Substitutions in a nanobody against a DUF3718 protein

The target was a DUF3718 domain-containing protein from Pseudoalteromonas, possibly a single domain of it. Its site combined strands with neighbouring loops.

Target sequence: MKVLSFMFVLFLCFNADASGTVKTKIKSLWVNDLGADVVYLEPETPFQSVCNSNGSKYFIIHLDRKNMSEVYSMALAAYMSDMEVNVGGKNECSGTNEVLRYMYLKR

Starting nanobody (VHH): EVKLVESGGGLVQPGGSLRLSCAASGSISSLLAIGWYRQTPGKQRDLVADILLNDDENYGDSVKGRFTISRDNTKNTVYLQMNSLKPEDTAVYYCYGVDDDNNQYWGQGTQVTVSS

Structure prediction before any mutation:
């Protein structure tokens, strides 16, 4: 009974369901050419997301949205300086990836 | 450490209104985001609304235009004003916050039931 209950709880209960948030260094930035104006931001630290039950690989920066080109500039600066950033999602999906809502740098 | 305590849940008729409160034991100005998620049995928690340290607000699609989040830093409290309530709004509502070290805080939840 305890073993079955433990397995049942582990199997059914453990997707924490907030918008993805992470404190991380940036592993990669990937920019496409024409079409969708997005940057794929890959954190070094895995993050949970409502957009994929197995976790998401990227936050998506929509460069056509207000202030998002500035966020991309912050991301590039953090990448080049090897700084950690706090990144949070908008609870909005682009495929299996979560749309970025905010980034901030803290020493 | 921040502790979050919800209040204001209860039974309300469809079309009615309810205001939830989330009191924090620490300063809510130390949280990057604070807000509300809800959960129905057997489902994942869904974002209802949150507010960032810079007052930027985000809402789940199903509550836009009906629910309003607000923050009172002097009372260290976040509110969720829920108007035009529907039976599908029935859920346990959790207060949630995240700080700048990515520590996540959850309240214990308050039940909201919308039923005739």
């Amino acid at each position: 009974m305890k073993v079955l209950s433990f397995m049942f709880v582990l199997f059914l209960c453990f997707n924490a369901d907030a918008s993805g948030t992470v404190k991380t260094k940036i592993k990669s930035l990937w920019v496409n050419d024409l079409g969708a104006d997005v940057v794929y931001l890959e954190p070094e630290t895995p993050f949970q997301s409502v957009c994929n039950s197995n976790g998401s690989k990227y936050f998506i920066i929509h460069l056509d949205r207000k202030n998002m080109s500035e966020v991309y500039s912050m991301a590039l600066a953090a990448y080049m300086s090897d700084m950690e950033v706090n990144v949070g999602g908008k609870n909005e999906c682009s495929g299996t990836n979560e749309v970025l809502r905010y980034m901030y740098l803290k020493r | 450490e921040v502790k979050l305590v919800e209040s204001g849940g209860g039974l309300v008729q469809p079309g009615g209104s309810l205001r939830l409160s989330c009191a924090a034991s620490g300063s809510i100005s130390s949280l990057l985001a604070i807000g509300w998620y809800r959960q129905t049995p057997g489902k994942q928690r869904d974002l209802v609304a949150d507010i960032l340290l810079n007052d930027d607000e985000n809402y789940g699609d199903s509550v836009k235009g009906r629910f309003t989040i607000s923050r009172d830093n002097t009372k260290n409290t976040v509110y969720l004003q829920m108007n035009s309530l529907k039976p599908e709004d029935t859920a346990v509502y959790y207060c949630y916050g995240v700080d700048d070290d990515n520590n996540q805080y959850w309240g214990q939840g308050t039940q909201v039931t919308v039923s005739s």

On the target, the strands carried Thr21, Val22, Lys23, Asn86, Arg101, Tyr102 and Tyr104, and the loops carried Asp17, Ala18, Lys90, Asn91 and Lys106. Numbering ran sequentially along each chain, not by an antibody scheme. All structures, and every judgment of whether binding rose, fell or held, were computed rather than measured. Each design was made from the best binder so far, called the template.

The first design was Ala33→Arg + Val98→Leu. In the binder, Ala33 of CDR1 had no steady partner, while Val98 of CDR3 rested on target Thr21. Predicted binding was better than that of the starting nanobody, and this became the template. Arg33 lay against target Tyr102, while Leu98 only grazed that residue and target Thr21. Arginine's reach to the ring may have outweighed its unfavorable closeness to the positive target Arg101, though neither substitution was tested alone.

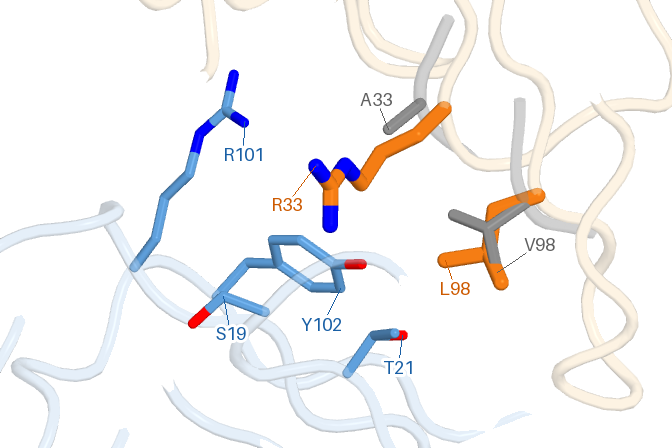
Ala33→Arg + Val98→Leu near target Thr21, Arg101 and Tyr102, with old side chains gray, new ones orange and target residues blue. Only one of the repeated predictions is pictured each time, with dashes for its possible hydrogen bonds; only those that persist from model to model count as bonds in the text.

Next came Asn58→Tyr + Leu98→Ile. Binder Asn58, in CDR2, had hydrogen-bonded to the backbone of target Lys90 and touched Arg101, while binder Leu98 had made only its glancing contacts. Predicted affinity held steady, and the template was kept. Tyr58 still touched target Arg101 but bonded to Asn91 instead, and Ile98 settled on target Thr21, suggesting an exchange of similarly useful contacts.

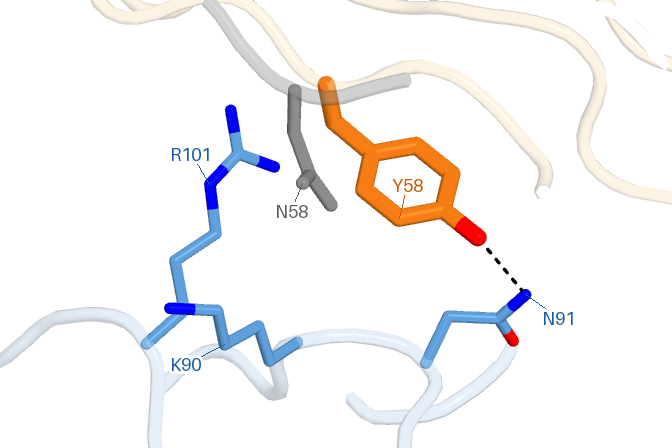
Asn58→Tyr near target Lys90, Asn91 and Arg101.

In Asp50→Trp + Asn102→Glu + Gln104→Asn, the old residues had supplied, respectively, a salt bridge to target Arg101, hydrogen bonds to Thr21 and Val22, and contacts with Asp17 and Ala18. Modelled binding got far worse. No reliable pose emerged to show new contacts, but replacing a small charged partner with a bulky ring was a plausible cause.

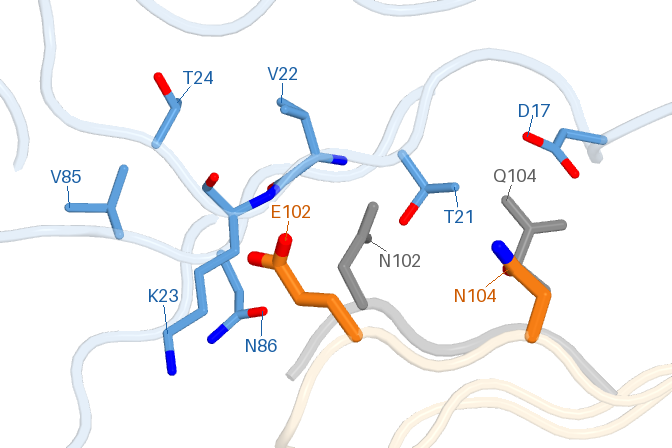
Asn102→Glu + Gln104→Asn, overlaid on the template's pose, near target Asp17, Thr21 and Val22.

Asp50→Glu + Tyr96→Phe + Asp101→Glu altered the binder's partners for target Arg101, Ala18 and Lys23, in that order. Predicted binding was far worse than the template's, and the pose was uncertain. Both acids kept their charge, so side-chain length or the missing tyrosine hydroxyl may have mattered.

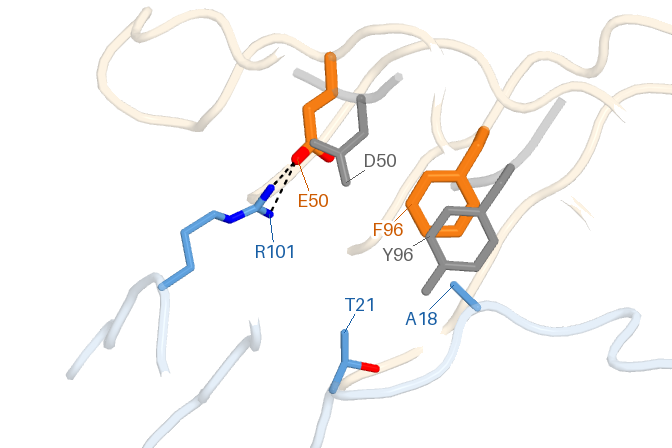
Asp50→Glu + Tyr96→Phe near target Ala18, Thr21 and Arg101.

Leu32→Trp + Asp50→Asn + Leu52→Tyr replaced two leucines lying against target Tyr102, along with an acid paired with target Arg101. Computed affinity went down sharply, and the binder could not be placed confidently. The larger rings may have crowded the site, and neutral asparagine could not have kept the salt bridge.

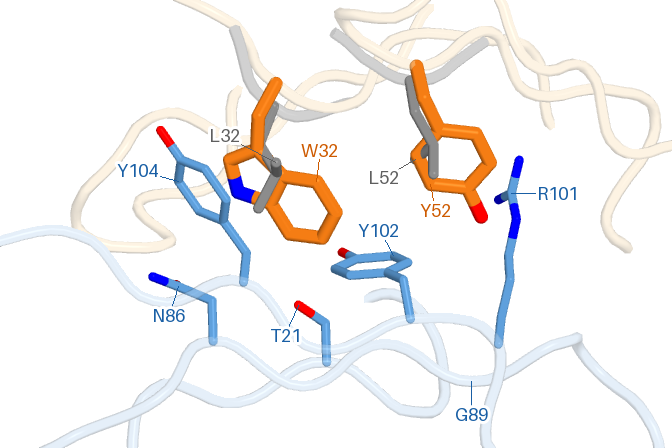
Leu32→Trp + Leu52→Tyr, overlaid on the template's pose, near target Arg101, Tyr102 and Tyr104.

In Asn54→Asp + Asn58→Leu + Asn102→Tyr, the first asparagine had no steady contact, the second met target Lys90 and Arg101, and the third bonded to target Thr21 and Val22. Predicted binding got better, making this the template. Asp54 gained no partner, and Leu58 lay against target Lys90 and Arg101, whose long carbon chains can suit a nonpolar neighbour. Binder Tyr102 spread across target Asp17, Thr21, Val22 and Lys23, hydrogen-bonding to Asp17 and the Thr21 backbone. Binder Arg33 also gained hydrogen bonds to target Thr21 and Tyr102. The new ring's broad coverage was a likely contributor, though its effect was not isolated.

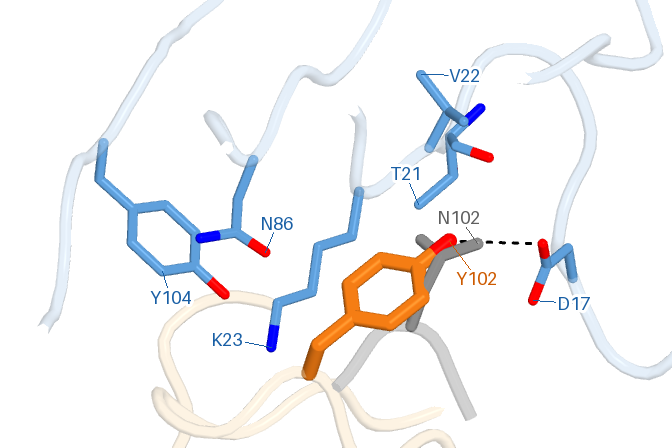
Asn102→Tyr near target Asp17, Thr21, Val22 and Lys23.

Leu52→Val + Tyr96→Arg + Asp99→Glu followed. The leucine had touched target Arg101 and Tyr102, the tyrosine had covered target Ala18, and the aspartate's backbone had bonded to target Tyr104. Binding was predicted to be far weaker than the template's, with no dependable pose. Valine may have been too short, or arginine's charge ill-suited to a nonpolar alanine.

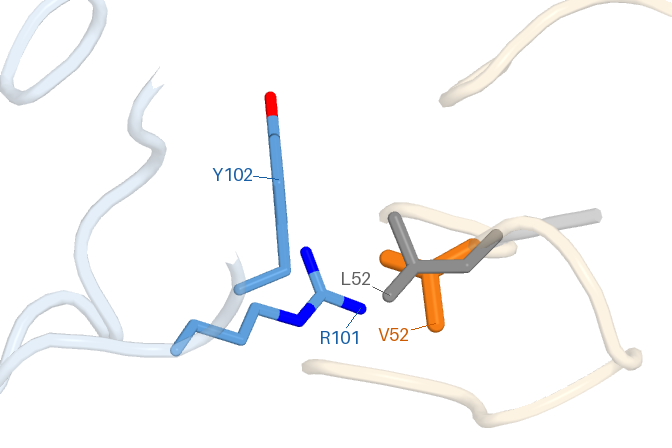
Leu52→Val, overlaid on the template's pose, near target Arg101 and Tyr102.

Asp50→Gly + Asp56→Asn + Leu58→Pro + Tyr96→Asn changed three binder residues around target Arg101 and the ring on target Ala18. Expected affinity fell steeply, and no trustworthy pose was found. Removing both acids that paired with the arginine offered one explanation, and proline could also have distorted the backbone.

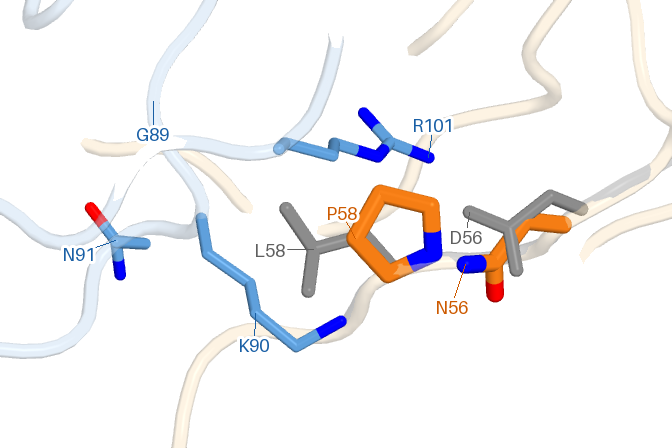
Asp56→Asn + Leu58→Pro, overlaid on the template's pose, near target Lys90, Asn91 and Arg101.

Ile28→Leu + Leu31→Phe + Ile34→Val + Leu53→Gly involved CDR1 and CDR2 residues with no steady hold on the target. Modelled binding got better, and all four substitutions entered the template. The new residues made no steady contacts either, so direct interactions did not explain the gain. Elsewhere, binder Leu32 regained target Tyr102, binder Leu98 settled on target Thr21, and the backbone bond to target Tyr104 passed from binder Asp99 to Asp100. Binder Tyr102 lost its hydrogen bonds to target Asp17 and Thr21, now bonding to target Val87 and Tyr102. The loops may have shifted subtly.

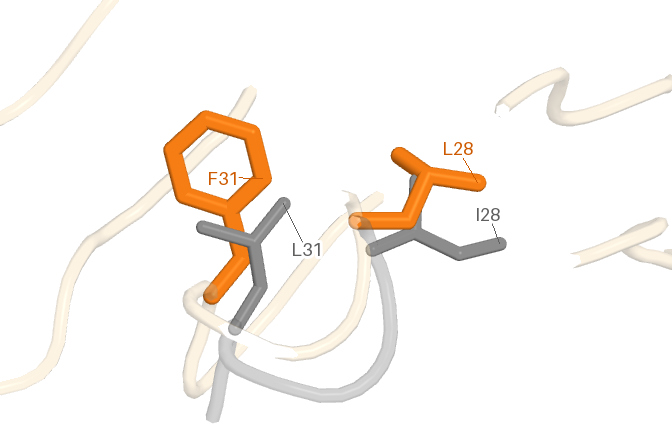
Ile28→Leu + Leu31→Phe, with no target residue close enough to draw.

In Val34→Met + Asp100→Glu + Tyr102→Asn, the valine had no partner, the aspartate held target Tyr104 and Lys106, and the tyrosine spanned target Thr21 to Lys23, Asn86 and Tyr102. Predicted binding was worse than that of the template, which stayed. Glu100 kept the salt bridge to target Lys106, but Asn102 reached only target Lys23 and Asn86. That smaller footprint seemed the likeliest cost.

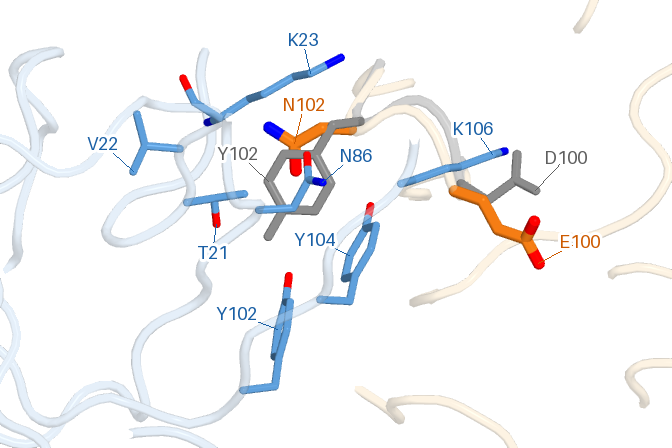
Asp100→Glu + Tyr102→Asn near target Lys23, Asn86, Tyr104 and Lys106.

Asp50→Thr + Leu58→Tyr + Asp100→Arg + Tyr102→Phe replaced the acids paired with target Arg101 and Lys106, the leucine on target Lys90, and the tyrosine bonded to target Val87. Computed affinity dropped a long way, leaving the pose unresolved. Neither acid's salt bridge could have survived, and target Lys106 may have repelled the new arginine.

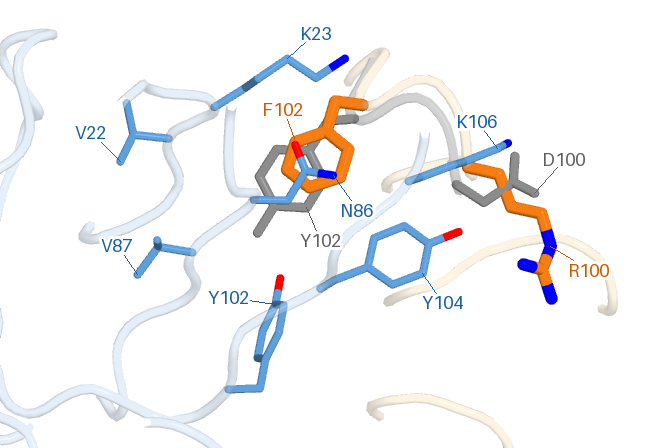
Asp100→Arg + Tyr102→Phe, overlaid on the template's pose, near target Val87, Tyr104 and Lys106.

Leu52→Ile + Leu58→Met + Asp100→Pro + Tyr102→Leu changed both leucines touching target Arg101, an acid bridging to target Lys106, and the ring across the target strands. Predicted binding got much worse, without a clear pose. Proline lacks both a charge and a backbone NH, so it may have undone the aspartate's bonds, while leucine could not supply tyrosine's hydroxyl.

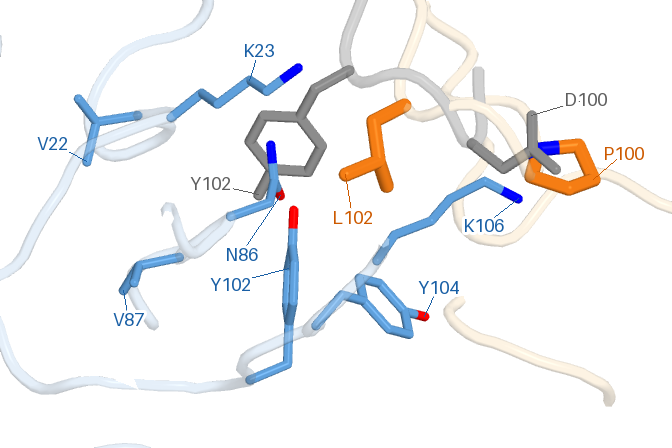
Asp100→Pro + Tyr102→Leu near target Val87, Tyr104 and Lys106.

Leu52→Glu + Tyr96→Ser exchanged the leucine on target Arg101 and Tyr102 and the ring on target Ala18. Modelled binding was far poorer than the template's, and the placement was unreliable. An acid might have paired with the arginine, but lost nonpolar packing at either position probably counted for more.

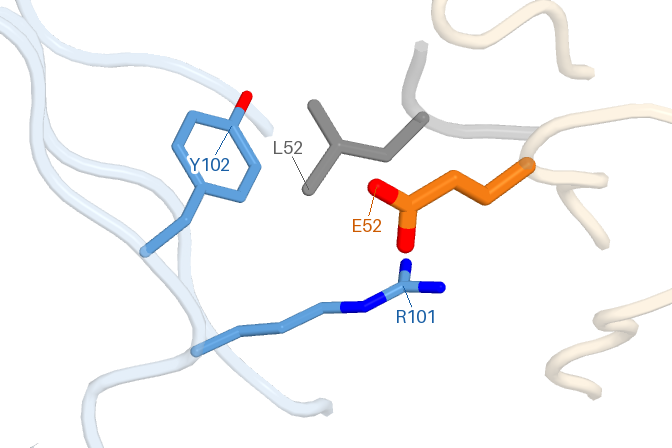
Leu52→Glu near target Arg101 and Tyr102.

Before Leu32→Arg + Asp56→Glu + Tyr102→Arg, the leucine had leaned on target Tyr102 and Tyr104, the aspartate had paired with target Arg101, and the tyrosine had covered target Lys23 and its neighbours. Predicted affinity went down heavily, with no convincing pose. Two extra positive charges may have been unwelcome on a site already rich in them.

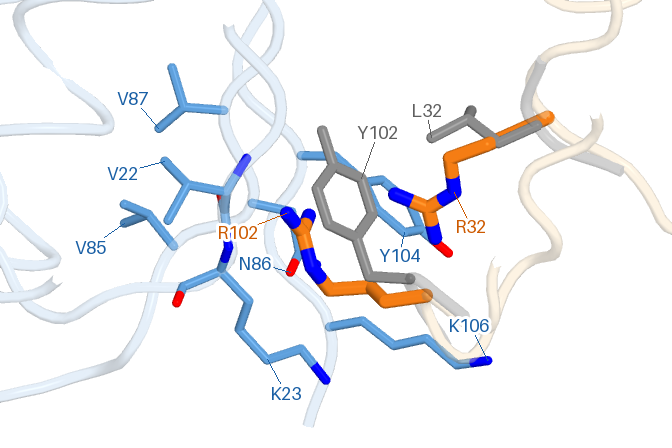
Leu32→Arg + Tyr102→Arg, overlaid on the template's pose, near target Lys23, Tyr104 and Lys106.

Leu58→Phe + Tyr102→Asn replaced the leucine against target Lys90 and Arg101 and, again, the ring spanning the strands. Computed binding got far worse. Phe58 touched target Lys90 and Asn91 but not Arg101, and Asn102 once more reached only target Lys23 and Asn86. Binder Arg33, Asp100 and Asp101 also lost hydrogen bonds. Both returns to asparagine thus accompanied a predicted loss, supporting a role for the tyrosine, and the missing contact with target Arg101 may have deepened this one.

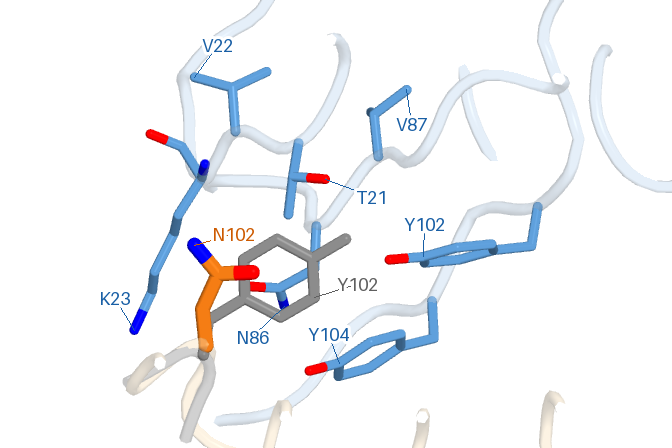
Tyr102→Asn near target Thr21, Val22, Lys23 and Asn86.

In Asp101→Asn + Gln104→Arg, the aspartate had by now formed a salt bridge with target Lys106, and the glutamine had hydrogen-bonded to target Asp17 and the Ala18 backbone. Predicted binding was far below the template's, and no pose was secure. Losing the acid's charge, or fitting a long arginine into the glutamine's place, could have been responsible.

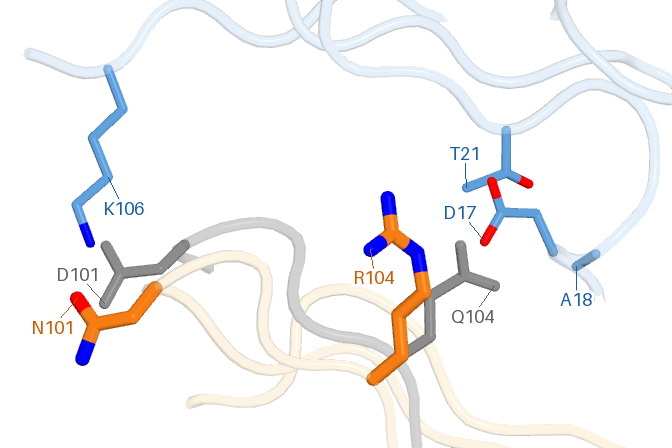
Asp101→Asn + Gln104→Arg, overlaid on the template's pose, near target Asp17, Ala18 and Lys106.

The best design overall carried Ile28→Leu + Leu31→Phe + Ala33→Arg + Ile34→Val + Leu53→Gly + Asn54→Asp + Asn58→Leu + Val98→Leu + Asn102→Tyr. It was predicted to bind far better than the starting nanobody, with moderate confidence in its interface.

Final sequence: EVKLVESGGGLVQPGGSLRLSCAASGSLSSFLRVGWYRQTPGKQRDLVADILGDDDELYGDSVKGRFTISRDNTKNTVYLQMNSLKPEDTAVYYCYGLDDDYNQYWGQGTQVTVSS

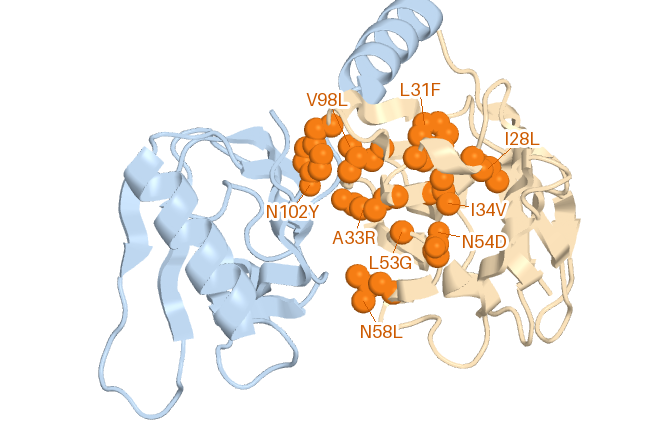
The final complex, with the target pale blue, the binder pale orange and the side chains that differ from the start as orange spheres.

The predictions favored a binder that met the target's positive charges with acids: Asp50 and Asp56 for target Arg101, and Asp100 and Asp101 for target Lys106. Around these, they favored binder leucines at 32 and 52 against the target tyrosines, Arg33 reaching target Thr21 and Tyr102, and a tyrosine at binder position 102 across the strands. Binder Tyr96 and Gln104 served the target loop at Asp17 and Ala18. Binder positions 58 and 98 ended as leucines but allowed some variety.

The predictions disfavored designs that shrank binder Tyr102, added positive charge near the target lysines, or replaced binder Asp50, Leu52 or Tyr96, even conservatively. Because substitutions always came in groups, each preference for a single position remained an inference.